# Tuning a minibinder against the UPF0125 protein GXP23_05470

A tyrosine ends the target chain, offering a binder a broad aromatic ring just beyond a helix lined with hydrophobic and basic side chains. The site continues across neighbouring loops and strands of this target, the UPF0125 protein GXP23_05470 from Gammaproteobacteria.

Target sequence: MSDLSNYSSKDATTIHVEVIFALPDEQTVIEVELPGQATVDDAIRQSKIMEKYPEIDLEINKTGIFGKLTKRDTVLHPDDRVEIYRPLIADPKAIRKQRAKIRGKLKDY

Starting binder, 69 residues in four helices: SLEEIIYRVRLLLPESDYREAALEMRGAEDPVDVLETMLKYLKKSKVDKRRVRRVMRRAFRVFGLPDDQ

Folding the sequences together gives this model.
């Protein structure tokens, strides 16, 4: 008889999380199982999402959980959704020539 | 800042709507798309029109866009 079969239950000590790259119109949700002390970085690595989206660069793309910016070494909880965000173009000059259109589209809200 | 806008959305939306709105806003490339997403979710959740107007004016100001007063 083997004690290993009695102690080895990764399902009992694992968490289930999702990993997503935030795209404007199509999103792939990748589900991963991880140890209970796994981090955001572990989830991204296990998901292999960067193989599907090679444009991801974690020095540029910020990460978070349910819309909140989160460090990559943050420990996950069950059912967390790890999110990789796109950089925002925060240059008002890039939209200045579109201001009249923007005001027209949003004016009647 | 974007963080201020996401915080204001959190104050007005149910948690499930907030989580999706925040994700979509953080996936946007420019402030116009952030504003459009914010308005979409505020209308979908039927937030009071006076509150929508007030928060949208604030959001325009955060991004340095002109508001009509």
């Amino acid at each position: 008889m083997s004690d290993l079969s009695n102690y080895s239950s990764k399902d009992a000590t694992t968490i289930h999380v999702e990993v997503i790259f935030a795209l404007p119109d199509e999103q792939t949700v990748i589900e991963v199982e991880l140890p209970g002390q796994a981090t955001v970085d572990d989830a991204i690595r296990q998901s292999k999402i960067m193989e599907k989206y090679p444009e991801i660069d974690l020095e540029i793309n910020k990460t978070g959980i349910f819309g909140k910016l989160t460090k990559r070494d943050t420990v996950l909880h069950p059912d967390d959704r790890v999110e990789i965000y796109r950089p925002l173009i925060a240059d008002p000059k890039a939209i200045r020539k579109q201001r009249a259109k923007i005001r027209g589209k949003l004016k009647d809200y | 800042s974007l963080e201020e806008i996401i915080y204001r959305v959190r104050l007005l939306l149910p948690e499930s709507d907030y989580r999706e709105a925040a994700l979509e806003m953080r996936g946007a490339e420019d402030p116009v798309d952030v504003l459009e997403t914010m308005l979409k979710y505020l209308k979908k959740s039927k937030v009071d029109k006076r509150r929508v107007r007030r928060v949208m004016r604030r959001a325009f100001r955060v991004f340095g866009l002109p508001d009509d007063q």

All structures and binding effects here are model predictions, not experimental findings. Each variant is compared with the parent sequence, meaning the best design so far. Substitutions are always in the binder.

## Ala28Glu and Pro31Trp

Loop residue Ala28 grazes target Arg86, Pro87 and Leu88, while Pro31 starts helix 3 against target Ile95. If both substitutions were made, binding would probably be severely compromised. No reliable pose emerges, perhaps because these larger side chains do not fit.

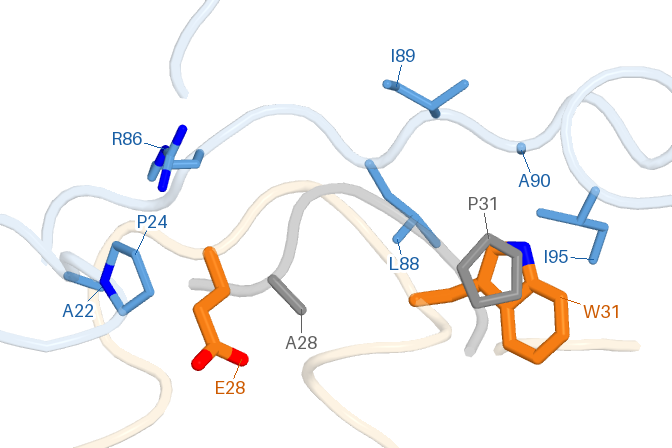
Pro31Trp and Ala28Glu overlaid on the parent pose near target Arg86, Leu88 and Ile95, with old side chains gray, new ones orange and target residues blue. Throughout, dashed lines are the polar contacts of just the one model drawn; some don't hold up in repeat predictions, and the text doesn't count them.

## Leu23Glu and Phe63Met

Leu23 in helix 2 rests on target Ile20, Ala22 and Glu83, and Phe63 in helix 4 on target Leu88. If you make both substitutions, predicted binding drops sharply. The binder's placement becomes uncertain. Glutamate plausibly suits neither the hydrophobic patch nor the acidic Glu83, though Met63 may contribute.

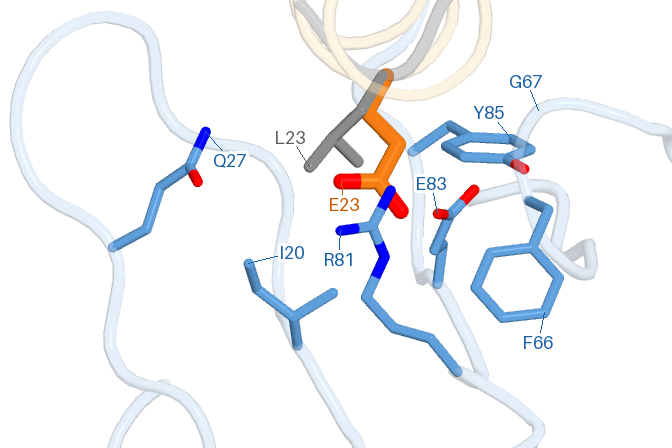
Leu23Glu overlaid on the parent pose near target Ile20 and Glu83.

## Arg19Ile and Phe63Leu

Arg19 in helix 2 lies against target Phe66 and makes a backbone hydrogen bond with target Arg81; Phe63 covers target Leu88. The pair appears highly detrimental to modelled binding. No dependable complex results. Isoleucine's shorter reach or the missing aromatic ring could be responsible.

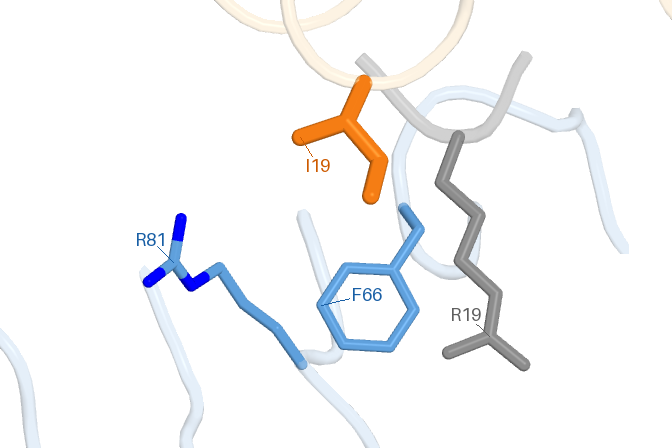
Arg19Ile with target Phe66 and Arg81.

## Arg26Ala and Asp67Glu

Arg26 in helix 2 hydrogen-bonds to the target's Gly67 backbone and lies against target Leu69 and Tyr85. Asp67, in the tail, has no lasting contact. Applied to the parent sequence, these substitutions strongly disfavor predicted binding. The pose is unresolved. Removing arginine's well-connected side chain is the likelier cause, although neither change is tested alone.

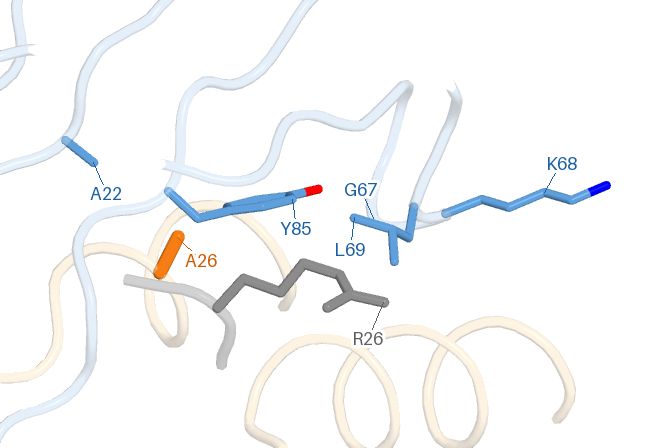
Arg26Ala with target Gly67, Leu69 and Tyr85.

## Asp67Pro

Here the non-contacting Asp67 changes alone. If it became proline, binding would probably be compromised. Pro67 only brushes target Tyr109, so contacts explain little; proline may restrict the tail unfavorably.

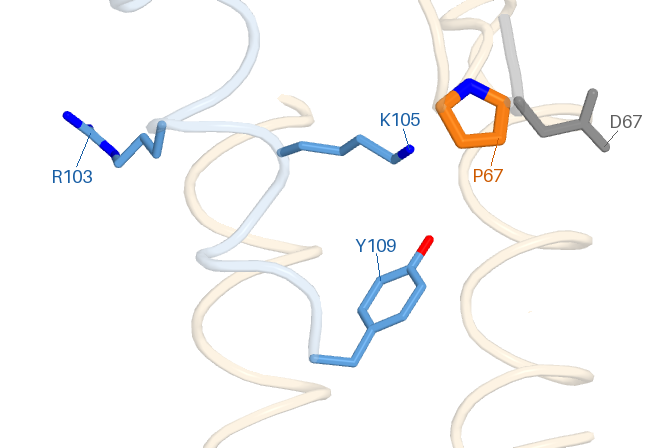
Asp67Pro with target Arg103, Lys105 and Tyr109.

## Val32Tyr

Val32 in helix 3 meets Ile102 on the target helix. If you put tyrosine here, predicted binding falls steeply. No convincing pose remains, suggesting that the ring is too bulky for the space between the helices.

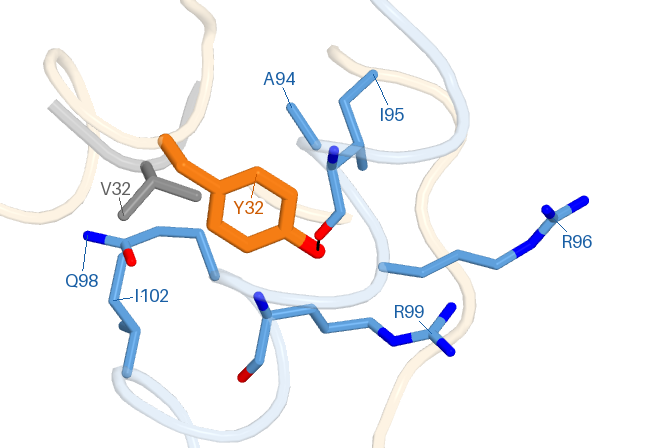
Val32Tyr with target Ile95, Gln98 and Ile102.

## Arg53Glu

Arg53 in helix 4 lies against target Tyr109. Glutamate appears very harmful to computed binding. The binder finds no trustworthy position. Arginine can interact favorably with an aromatic ring and the chain's terminal carboxylate, whereas glutamate may be repelled.

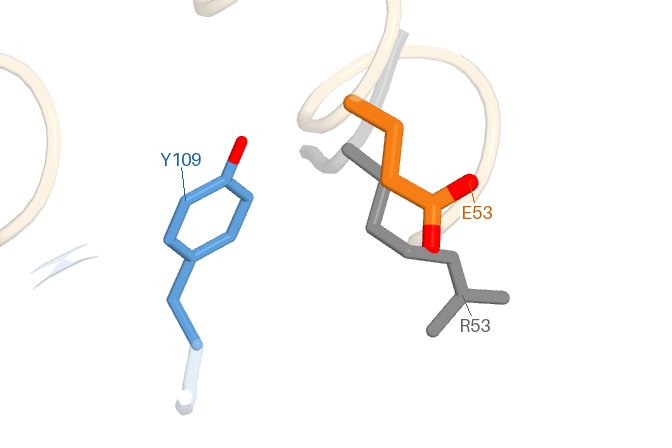
Arg53Glu with target Tyr109.

## Arg26Met and Gly27Ala

Arg26 bonds to the target's Gly67 backbone, and Gly27, ending helix 2, skims target Ala22, Pro24 and Arg86. Together the substitutions heavily disfavor predicted binding. No pose is well supported. Methionine cannot donate arginine's side-chain hydrogen bond, and alanine may crowd the helix end.

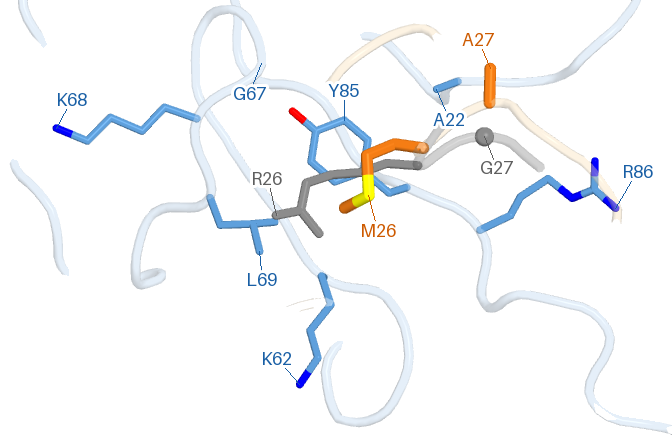
Arg26Met and Gly27Ala with target Ala22, Gly67, Tyr85 and Arg86.

## Glu29Gln and Met56Tyr

Loop residue Glu29 forms a salt bridge with target Arg86 and a backbone hydrogen bond with target Ile89. Met56 in helix 4 touches target Tyr109. If both were replaced, binding would probably be much weaker. The complex is poorly defined; one change removes a charge and the other adds bulk, and their effects cannot be separated.

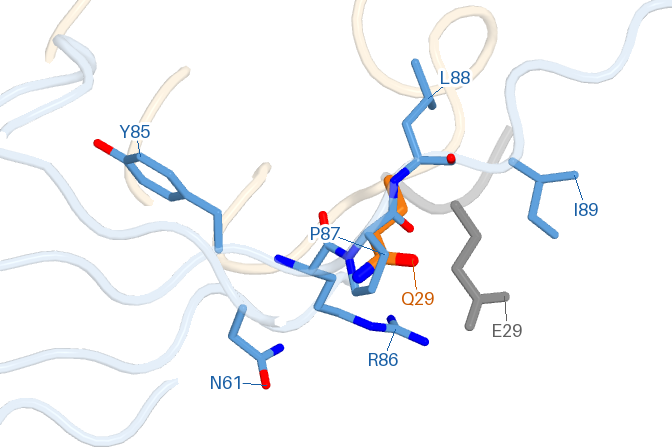
Glu29Gln overlaid on the parent pose near target Arg86 and Ile89.

## Leu23Met and Phe60Leu

Leu23 covers target Ile20, Ala22 and Glu83, while Phe60 in helix 4 spans target Ile102, Leu106 and Tyr109. If you make this pair, predicted binding goes down a long way. Met23 trades Ile20 for target Gln27, and Leu60 keeps only Leu106. Both hydrophobic patches seem less well covered, so greasiness is probably not enough without the matching shape.

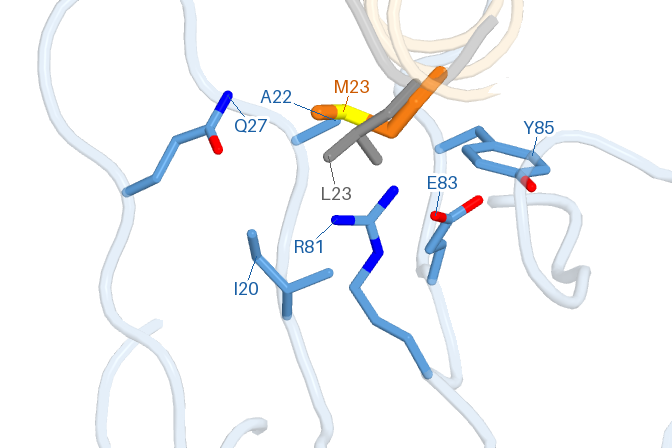
Leu23Met with target Ile20, Ala22, Gln27 and Glu83.

## Glu29Leu and Arg57Val

Glu29 pairs with target Arg86, and Arg57 in helix 4 grazes target Tyr109. These substitutions appear roughly inconsequential for predicted binding. Leu29 only brushes target Pro24, Arg86, Leu88 and Ile89, Val57 has no persistent contact, and binder Arg26 loses a backbone bond to Arg86. The salt bridge thus looks dispensable, casting suspicion on Met56Tyr earlier. The parent sequence is still the starting design.

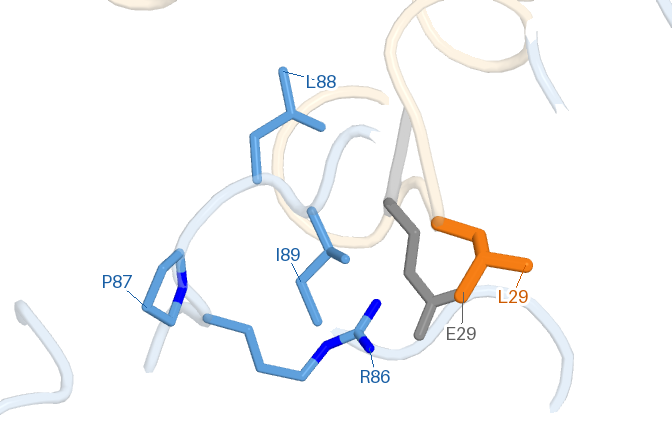
Glu29Leu with target Arg86, Leu88 and Ile89.

## Asp33Ala

Asp33 in helix 3 has no stable contact with the target. Applied to the parent sequence, alanine favors predicted binding and is carried forward. Ala33 makes no steady contact either, but the interface shifts: binder Leu35 moves from target Leu106 to Ile102, binder Lys43 and Lys49 reach target Tyr109, and the backbone bonds to target Arg86 and Ile89 are absent. The effect is presumably indirect, perhaps because alanine stabilizes helices better than aspartate.

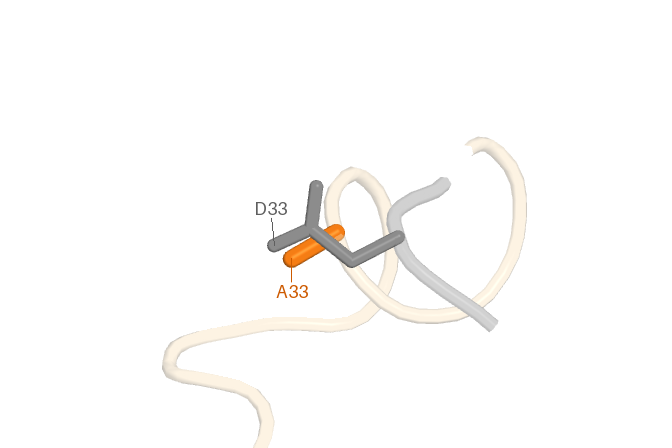
Asp33Ala, with no target residue close enough to draw.

## Ala59Gly

Ala59 in helix 4 also lacks a regular target contact. If it became glycine, binding would probably be badly compromised. No credible pose is found. Glycine's flexibility may weaken the helix carrying binder Phe60 and Phe63.

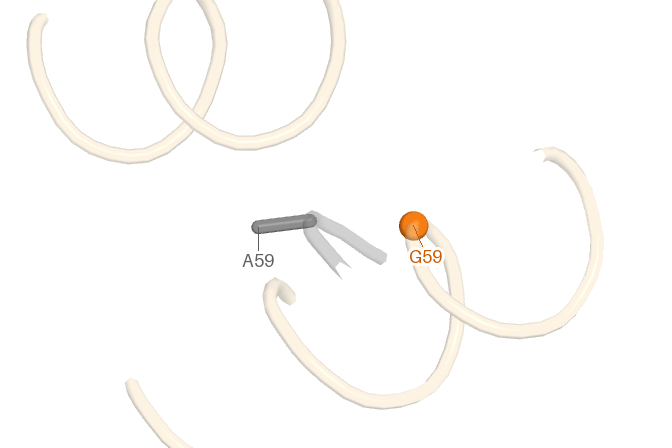
Ala59Gly overlaid on the parent pose, with no target residue nearby.

## Val52Pro

In the current parent sequence, Val52 of helix 4 touches target Tyr109. If you introduce proline, predicted binding plummets. The pose becomes unreliable. Proline lacks the backbone hydrogen that helices need and probably distorts this one.

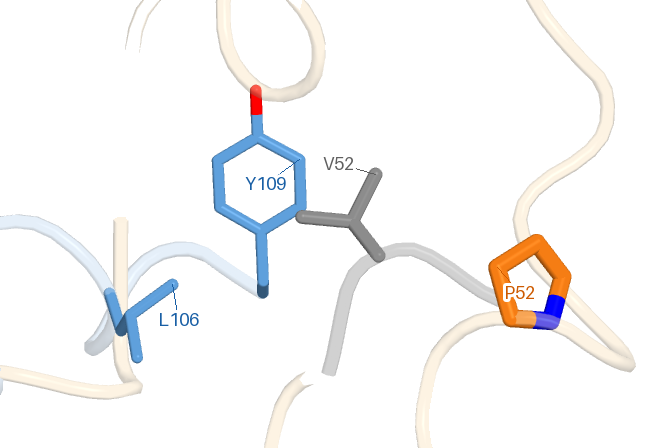
Val52Pro overlaid on the parent pose near target Leu106 and Tyr109.

## Gly27Asn

Gly27 now lightly touches target Ala22, Leu23 and Pro24. Asparagine appears severely detrimental to modelled binding. As in the variant containing Gly27Ala, no clear pose emerges, suggesting there is little room for a side chain.

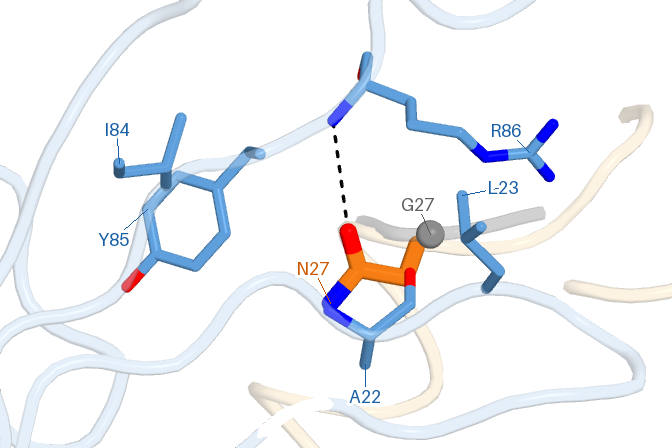
Gly27Asn with target Ala22, Leu23 and Arg86.

## Arg10Glu and Asp30Asn

Arg10 in helix 1 sits near the like-charged target Lys68, and loop residue Asp30 skims target Leu88 and Ile89. Applied to the parent sequence, the pair favors predicted binding, and both are kept. Glu10 forms a salt bridge with Lys68, while Asn30 keeps the same light contacts. Binder Leu65 also meets target Arg99, and binder Pro66 gains a backbone bond with target Arg103. Turning repulsion into attraction is a plausible explanation, but neither substitution is isolated.

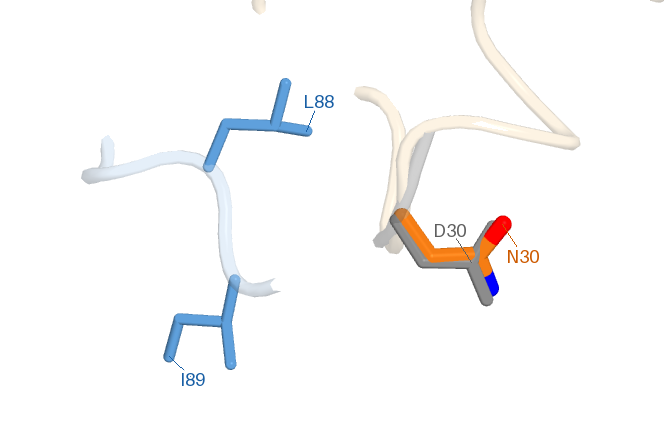
Asp30Asn with target Leu88 and Ile89.

## Tyr18Phe and Asp68Pro

Tyr18 in helix 2 hydrogen-bonds to the target's Gly67 backbone and leans on target Lys68. Tail residue Asp68 by now has no steady partner. If both substitutions were made, binding would probably be improved, so they join the parent sequence. Phe18 gives up the hydrogen bond but stays on Lys68, against which binder Glu10 now also packs, and Pro68 settles on target Leu106. Binder Pro66 takes over target Arg99 from Leu65 and loses its Arg103 bond. Added nonpolar packing may explain the gain, though the credit cannot be divided.

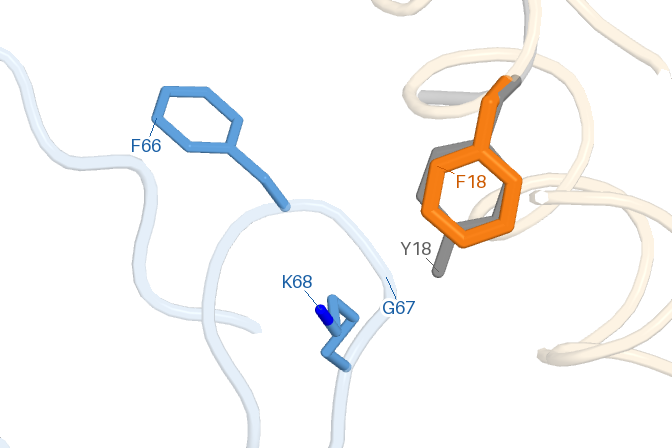
Tyr18Phe with target Phe66, Gly67 and Lys68.

## What the target wants from a binder

The best design carries Arg10Glu, Tyr18Phe, Asp30Asn, Asp33Ala and Asp68Pro. It has a confidently modelled interface and is predicted to bind far better than the start.

Final sequence: SLEEIIYRVELLLPESDFREAALEMRGAENPVAVLETMLKYLKKSKVDKRRVRRVMRRAFRVFGLPDPQ

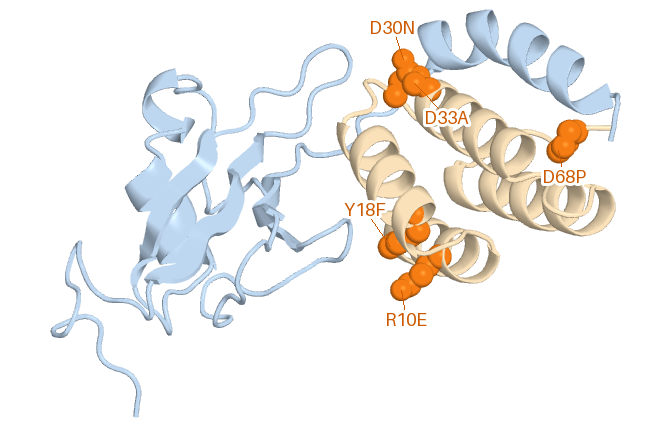
The final complex, with the target pale blue, the binder pale orange and side chains that differ from the start as orange spheres.

Along the target's loops and strands, the predictions favor binder Arg19 on Phe66, Leu23 on Ile20 and Ala22, and Arg26 bonding to Gly67, with glycine at binder position 27. Target Lys68 appears to suit an acid at position 10 and an aromatic ring at 18. Much of this evidence comes from paired substitutions.

Around the target helix, they favor closely fitted hydrophobic residues: binder Pro31 and Val32 near Ile95, Phe60 across Ile102 and Leu106, Phe63 on nearby Leu88, and Pro68 on Leu106. Target Tyr109 is best met by binder Arg53, supported by Val52, Lys43 and Lys49. Alanine is preferred to aspartate at binder position 33, while the charge at 29 seems negotiable.

The predictions argue against bulk at binder positions 27 and 32, acid at 53 and probably 23, proline at 67, and helix-breaking residues within helix 4, even where they do not touch the target.